Scientist: The target is the YcgL domain-containing protein HKM22_01485 from Gammaproteobacteria: MHCAIYRGSLKPESFLYIEFLDDFTRVPEALIKMFGELELLMELDLGSRSKLANADIDEVKRLLVEQGYYLQMPPDVNVPRI

The starting binder is an antibody Fv, with its heavy (H:) and light (L:) chains each numbered sequentially: VH: QVQLQESGPGLVKPSETLSLTCTVSGFSISFRAWHWVRQAPGKGLEWLGVIRFSGSTNYNTPFTSRLTISVDTSKNQFSLKLSSVTAADTAVYYCARSFHISLDHWGQGTLVTVSS VL: EIVLTQSPDFQSVTPKEKVTITCRASQSVDKRLHWYQQKPDQSPKLLIKHASTLESGIPSRFSGSGSGTDFTLTINSLEAEDAATYYCQQGRSRPFTFGQGTKLEIK

Folding the sequences together gives this model.
């Protein structure tokens, strides 16, 4: 399973995963607006991985199939950096 | 107001490289996807390829060996190089932006003639 | 690659009439089908996106319908300024492809 990962100009600590590169058809319009301008960060083959750094890979795969997108929120634990 | 403007030589000799630049104003090239589309005189539209700021590209199958699309973020530009051109490459070349897989902004187009 | 076939290739039409242009895809594109207008010596302009969504600034006499393989562009009351060539485009898969075009002329 492949996906494309985007970052929005208005939500720089959150990431939007979509099933098909450039295709936001299955993403709620309100969510797209919340992200602002979307920047493609990478394409990823989820089928070749067992884990992700900040997300449950099985949940990501499930939600991509069920709703067509996955929203990765920033981690609960923040370490202040200046 | 987003504006796209093609520039480059209007005449190219056979076997040489066609080189065009699209200058984007009113919008950062770091967002969306950026396309080249051409139209031979009296013919329909032919999609050539796309680039995103990440450097990710997709090219139409007949052009994979001859086409290079690149981005220059410092100038807010993207470009096309098409090598080994023939008379069949004579066309109006358009740059375009896509959002949600539709081409919502187009340049004015530039005619490139391939002739001896 | 997905082939888009438009019908008709050419149509001569009378102002104020209803015009229908069709686009058929060789395989399903769901609603990932877009319509463009190209007037003589101009670049294409997006009219309808995602099968049925009117682009901002486009007159309401234009509409789109369809899903899967069969799509329709309708002009409900043709105006003289609508004389142009119309193209459909699919965004379901790469390469993106266009229909061959439908040229409308005013009688």
């Amino acid at each position: 399973m492949h996906c494309a990962i985007y970052r929005g100009s208005l939500k720089p600590e959150s990431f939007l995963y979509i099933e098909f590169l450039d295709d936001f058809t299955r993403v709620p319009e309100a969510l797209i607006k919340m992200f602002g301008e979307l920047e493609l960060l990478m394409e990823l083959d989820l089928g070749s991985r067992s884990k992700l750094a900040n997300a449950d890979i099985d949940e990501v795969k499930r939600l991509l199939v069920e709703q067509g997108y996955y929203l990765q929120m920033p981690p609960d634990v923040n370490v202040p950096r200046i | 107001q987003v504006q796209l403007q093609e520039s480059g030589p209007g005449l190219v000799k056979p076997s040489e490289t066609l080189s065009l630049t699209c200058t984007v104003s009113g919008f950062s090239i770091s967002f969306r996807a950026w396309h080249w589309v051409r139209q031979a005189p009296g013919k329909g539209l032919e999609w050539l390829g796309v680039i995103r700021f990440s450097g990710s590209t997709n090219y139409n199958t007949p052009f994979t060996s001859r086409l290079t699309i690149s981005v220059d973020t410092s100038k807010n530009q993207f470009s096309l190089k098409l090598s080994s051109v023939t008379a069949a490459d004579t066309a109006v070349y358009y740059c375009a932006r896509s959002f949600h897989i539709s081409l919502d902004h187009w340049g004015q187009g530039t005619l490139v003639t391939v002739s001896s | 690659e997905i082939v888009l076939t438009q019908s008709p290739d050419f149509q001569s039409v009378t102002p104020k009439e209803k015009v229908t242009i069709t686009c058929r895809a060789s395989q399903s594109v769901d609603k990932r089908l877009h319509w463009y207008q190209q007037k003589p010596d101009q670049s294409p302009k997006l009219l309808i996106k995602h099968a049925s969504t009117l682009e901002s600034g486009i007159p309401s006499r234009f509409s789109g319908s369809g899903s899967g393989t069969d799509f329709t562009l309708t002009i409900n009351s043709l105006e003289a300024e609508d004389a142009a060539t119309y193209y459909c485009q699919q965004g379901r898969s790469r390469p993106f492809t266009f229909g061959q075009g439908t040229k409308l002329e005013i009688k």

Colleague: All structures and binding outcomes here are computed predictions, not laboratory measurements.

Scientist: What would you expect from the replacement L:R32H, in CDR-L1?

Colleague: Expect weaker binding, so the start remains our baseline. L:Arg32 lies against the target's Asp23 and forms a salt bridge with it. Histidine is shorter and mostly neutral, so it probably cannot maintain that pairing.

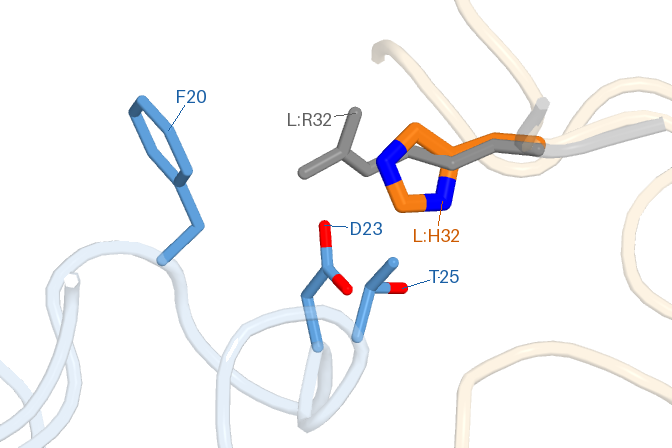
L:R32H laid onto the baseline's pose, with the old side chain gray, the new one orange, and target Phe20, Asp23 and Thr25 blue. Only one of the repeated predictions is pictured each time, with dashes for its possible hydrogen bonds; only those that persist from model to model count as bonds in the text.

Scientist: Imagine a design differing from the baseline only by L:R32N. How would its affinity compare?

Colleague: Lower, by prediction. Asparagine can hydrogen-bond but lacks arginine's charge and length. Neither replacement gives a reliable pose, though both results suggest that target Asp23 prefers a long, positive partner.

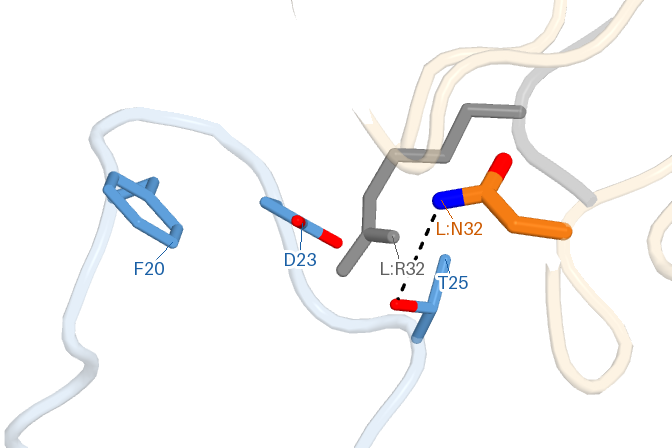
L:R32N with target Phe20, Asp23 and Thr25.

Scientist: Does H:S30G, in CDR-H1, loosen the hold on the target?

Colleague: Yes, the predicted hold is reduced. H:Ser30 only grazes target Glu39, and the variant's placement is uncertain, so the contacts don't explain this. Glycine may make the loop too flexible.

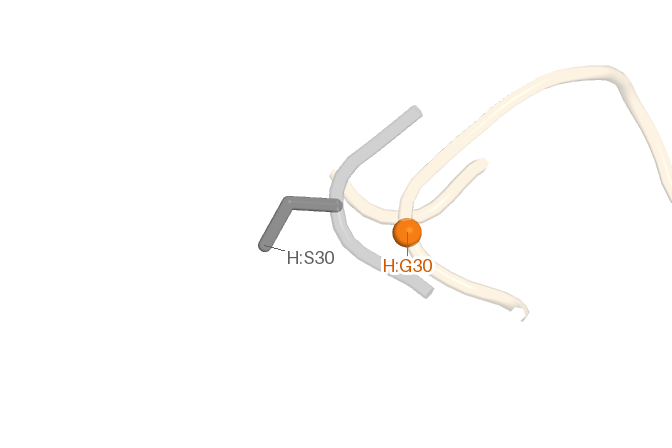
H:S30G, with no target residue close enough to draw.

Scientist: True or false: H:S56G, in CDR-H2, changes binding very little.

Colleague: False; modelled binding deteriorates. H:Ser56 hydrogen-bonds to Glu43 on a target strand. Glycine has no hydroxyl to offer that carboxylate, a plausible cause, although there is no dependable pose to check.

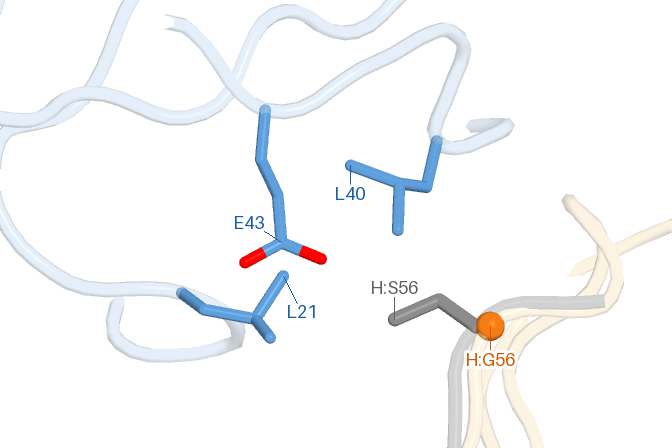
H:S56G laid onto the baseline's pose, with target Leu21, Leu40 and Glu43.

Scientist: Assume H:R32G is introduced in CDR-H1. Is binding predicted to drop?

Colleague: Yes, it is predicted to drop. H:Arg32 forms a salt bridge with Glu37 in a target loop. How the variant sits is unclear, but removing the side chain removes the charge that bridge needs.

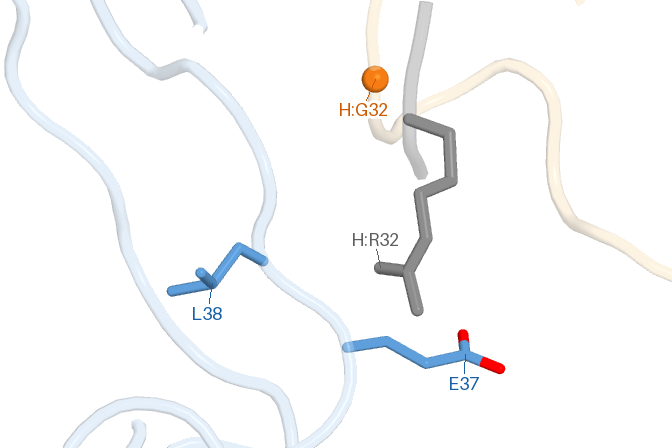
H:R32G with target Glu37 and Leu38.

Scientist: Is the effect of neighbouring H:F31W on affinity positive, negative or null?

Colleague: Negative, as computed. H:Phe31 rests against target Glu37 and Glu39. Tryptophan is also aromatic, but its larger ring may not fit there. Without a trustworthy pose, that remains a guess.

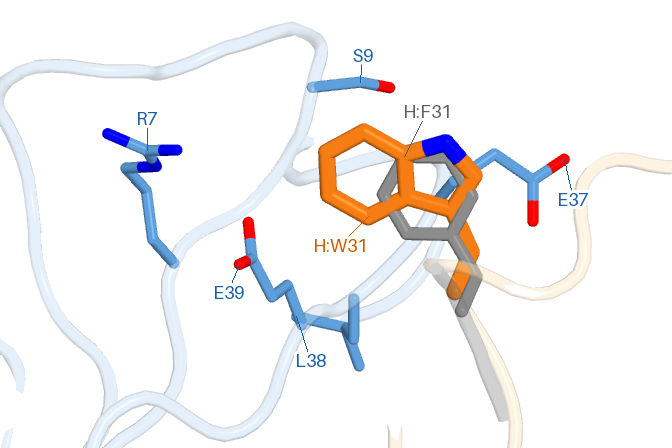
H:F31W with target Arg7, Ser9, Glu37, Leu38 and Glu39.

Scientist: What would you expect from H:I101R, in CDR-H3?

Colleague: Expect stronger binding, and this design becomes the baseline. H:Ile101 sets a hydrocarbon side chain against target Asp22 and Asp23. Arginine keeps that packing and adds a hydrogen bond to the backbone of target Leu21, while L:Arg94 loses its own bond to that backbone. Nearby, H:Phe99 now meets target Ile32, and H:His100 gains contact with target Asp23 and a hydrogen bond to the Thr25 backbone. A positive side chain probably suits this acidic loop better.

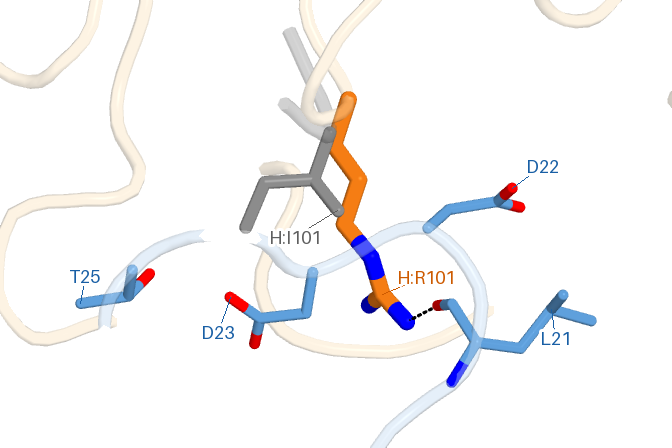
H:I101R with target Leu21, Asp22, Asp23 and Thr25.

Scientist: Imagine adding only H:N100 in place of histidine, the replacement H:H100N. How would affinity compare?

Colleague: Predicted affinity is higher, so this is carried forward too. H:His100 lies against target Asp23, Phe24 and Thr25, hydrogen-bonding to the backbone of the latter two. Asparagine keeps those bonds and the Phe24 packing, and makes a further hydrogen bond to Thr25, while L:Arg32 loses its bond to that residue. The compact amide may fit the loop's polar groups more neatly in this pose.

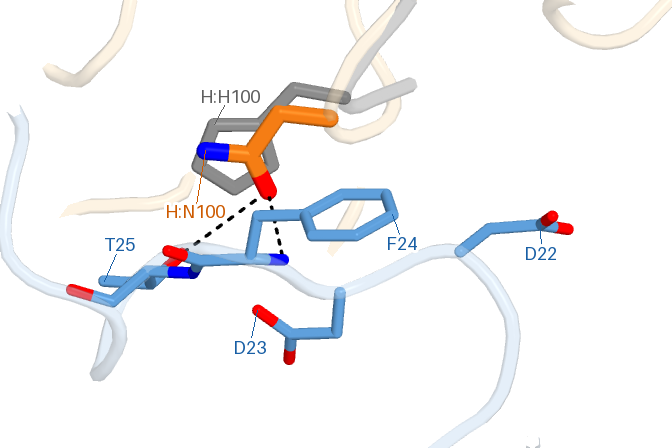
H:H100N with target Asp22, Asp23, Phe24 and Thr25.

Scientist: Does H:F27K, in CDR-H1, reduce the binder's hold?

Colleague: Yes, the modelled hold weakens. H:Phe27 leans on target Glu37, whereas lysine hardly reaches it. An opposite charge nearby apparently does not make up for the ring's packing.

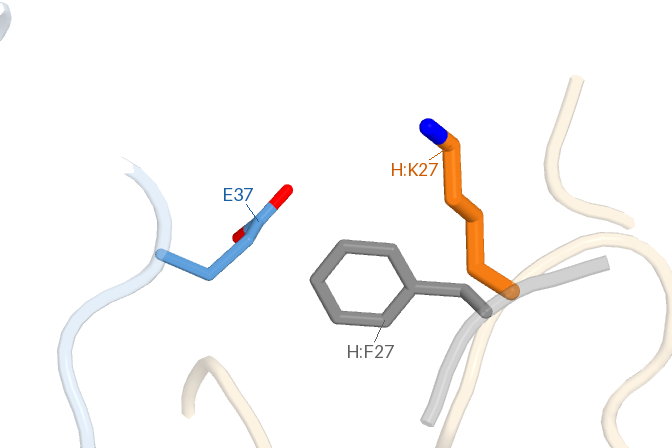
H:F27K with target Glu37.

Scientist: True or false: H:R52N, in CDR-H2, makes little difference to binding.

Colleague: False; predicted binding deteriorates sharply. H:Arg52 lies along target Leu21 and Leu40 and forms a salt bridge with Asp22. The variant cannot be placed reliably, but short, neutral asparagine probably gives up both the packing and the charge pairing.

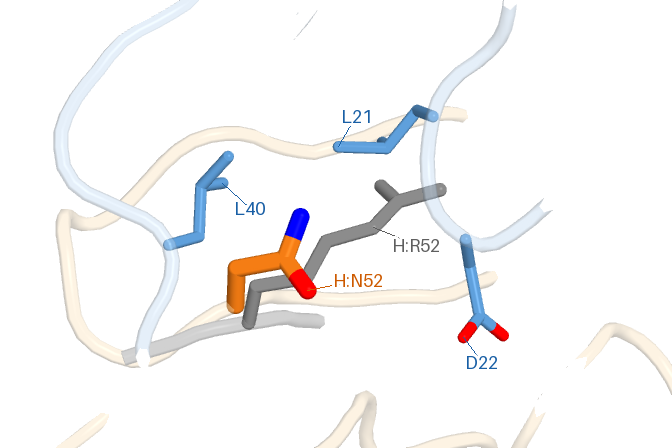
H:R52N with target Leu21, Asp22 and Leu40.

Scientist: Assume H:F99R goes into CDR-H3. Is binding predicted to drop?

Colleague: Yes, a steep drop is predicted, with no clear pose. H:Phe99 nestles against target Phe24 and Ile32. Arginine would bring a charge onto that hydrophobic patch, where shedding its surrounding water is likely costly.

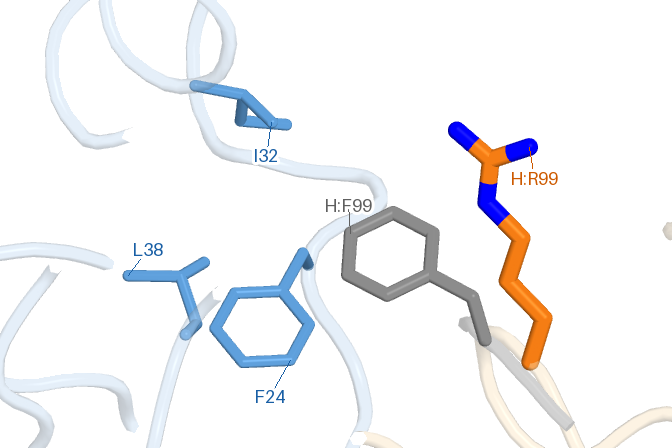
H:F99R with target Phe24, Ile32 and Leu38.

Scientist: Is the effect of H:N100Y positive, negative or null?

Colleague: Strongly negative for computed affinity. H:Asn100 sits close to the target loop, hydrogen-bonding with Phe24 and Thr25. Tyrosine may be too bulky to preserve that arrangement, though its own contacts are unresolved.

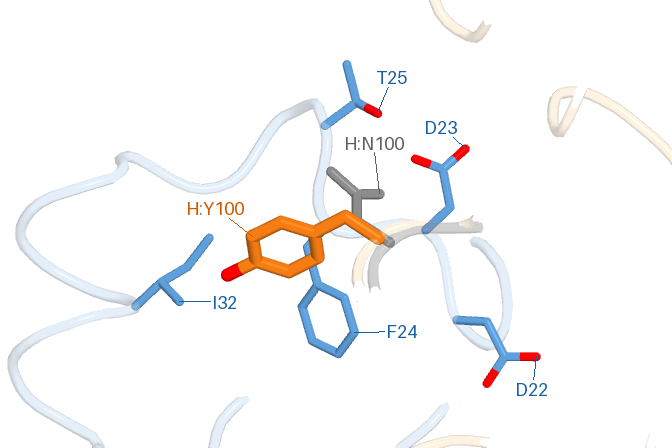
H:N100Y laid onto the baseline's pose, with target Asp22, Asp23, Phe24, Thr25 and Ile32.

Scientist: What would you expect from H:A33L, in CDR-H1?

Colleague: Expect stronger binding, making this the new baseline. H:Ala33 only brushes target Asp22, whereas leucine reaches both Leu21 and Asp22, and the pose shifts. H:Phe31 gains a backbone-to-backbone hydrogen bond with target Leu40, H:Arg32 bonds to the backbone of target Leu38, and H:Arg52 forms a salt bridge with target Glu43.

In exchange, H:Phe27 and H:Phe31 lose their packing against target Glu37, and H:Phe31 also leaves Leu38. The benefit may come from filling spare room, from the new bonds along the target's strand, or from both.

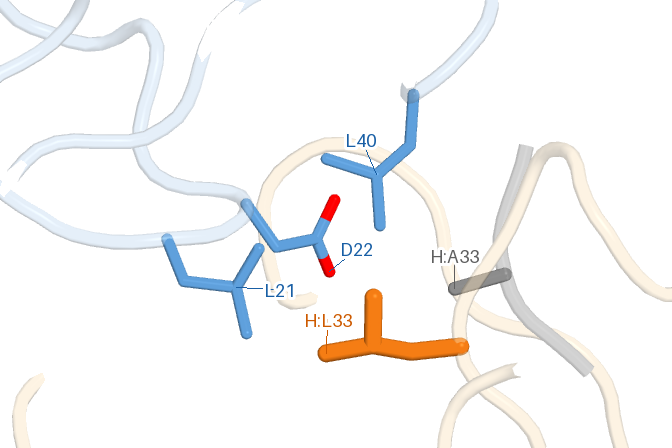
H:A33L with target Leu21, Asp22 and Leu40.

Scientist: Imagine this baseline with H:F99L alone. How would affinity compare?

Colleague: It is predicted to be far lower. In the shifted pose, H:Phe99 contacts target Phe24 and Leu38. Leucine is hydrophobic too, yet gives no convincing pose, which suggests that the ring's size or flat face matters.

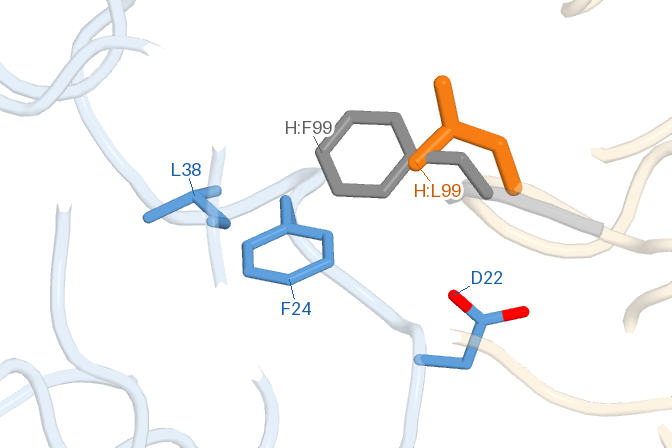
H:F99L with target Asp22, Phe24 and Leu38.

Scientist: Does H:N100H reduce the hold?

Colleague: No, the predicted hold is about the same, and the baseline keeps asparagine. Both residues hydrogen-bond through their backbone to target Asp22, bond to the backbone of target Phe24 and pack against it. Histidine also touches target Asp23 and Thr25, without evident benefit. Asparagine's earlier advantage therefore seems to depend on the surrounding pose.

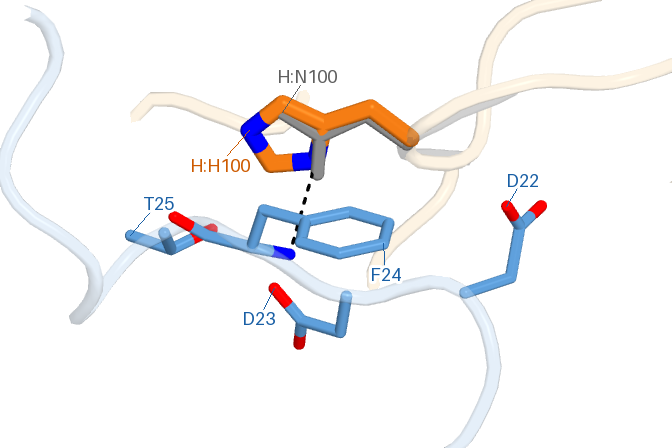
H:N100H with target Asp22, Asp23, Phe24 and Thr25.

Scientist: True or false: H:R52S leaves binding nearly unchanged.

Colleague: False; modelled binding is much weaker. H:Arg52 spans target Leu21 and Leu40 and pairs with Glu43, while serine manages only a glancing contact with Glu43. The backbone bond between H:Phe31 and target Leu40 also disappears. As with asparagine, lost reach and charge are the likely causes.

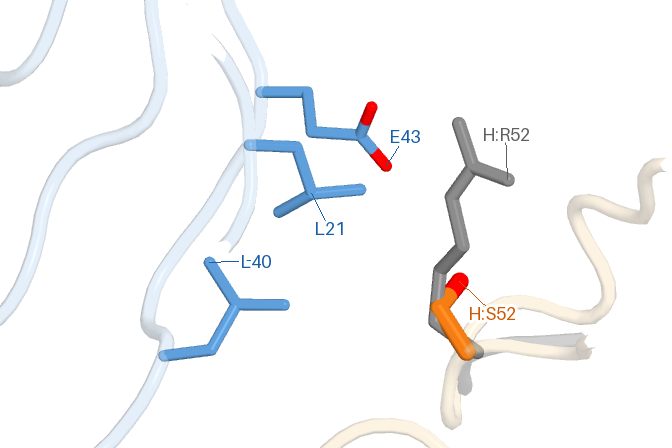
H:R52S with target Leu21, Leu40 and Glu43.

Scientist: Assume H:F99V is introduced. Is binding predicted to drop?

Colleague: Yes, the predicted drop is large. The variant's pose is uncertain, but small, branched valine probably cannot cover target Phe24 and Leu38 as the ring of H:Phe99 does.

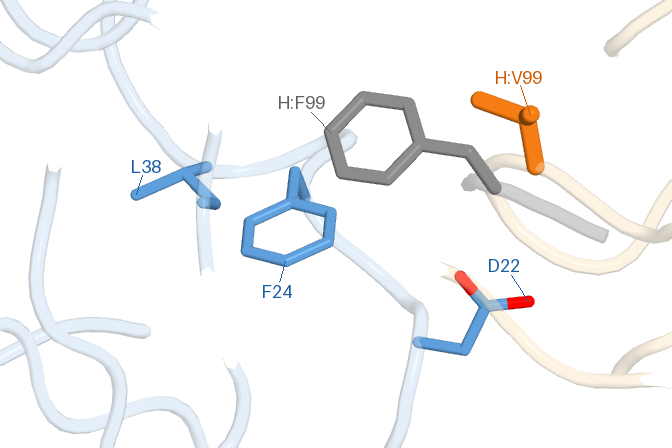
H:F99V with target Asp22, Phe24 and Leu38.

Scientist: Which design ranks best overall?

Colleague: The one combining H:A33L, H:H100N and H:I101R. Its predicted binding is far better than the start's, with moderate confidence in the modelled interface. Its sequence is: VH: QVQLQESGPGLVKPSETLSLTCTVSGFSISFRLWHWVRQAPGKGLEWLGVIRFSGSTNYNTPFTSRLTISVDTSKNQFSLKLSSVTAADTAVYYCARSFNRSLDHWGQGTLVTVSS VL: EIVLTQSPDFQSVTPKEKVTITCRASQSVDKRLHWYQQKPDQSPKLLIKHASTLESGIPSRFSGSGSGTDFTLTINSLEAEDAATYYCQQGRSRPFTFGQGTKLEIK

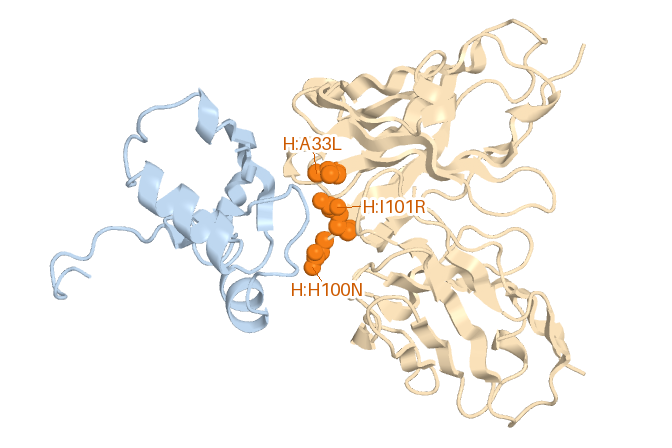
The final complex, with the target pale blue, the binder pale orange and the side chains that differ from the start as orange spheres.

Scientist: So what does this target want from a binder?

Colleague: The predictions favor long, positive side chains at its acidic residues: H:Arg101 beside target Asp22 and Asp23, L:Arg32 at Asp23, H:Arg32 at Glu37, and H:Arg52 reaching across Leu21 and Leu40 to Glu43. They also favor an aromatic ring, H:Phe99, against target Phe24 and Leu38, and the hydrophobic bulk of H:Leu33 beside target Leu21. H:100 suits a modestly sized hydrogen-bonding residue, with asparagine and histidine comparable in the final setting.

The largest predicted losses come from shortening H:Arg52, replacing H:Phe99 with a charged or aliphatic residue, and putting tyrosine at H:100. On earlier baselines, the predictions also disfavor glycine at H:30, H:32 or H:56, tryptophan at H:31, histidine or asparagine at L:32, and lysine at H:27. Added positive charge seems to help only where the side chain reaches a partner and preserves the packing.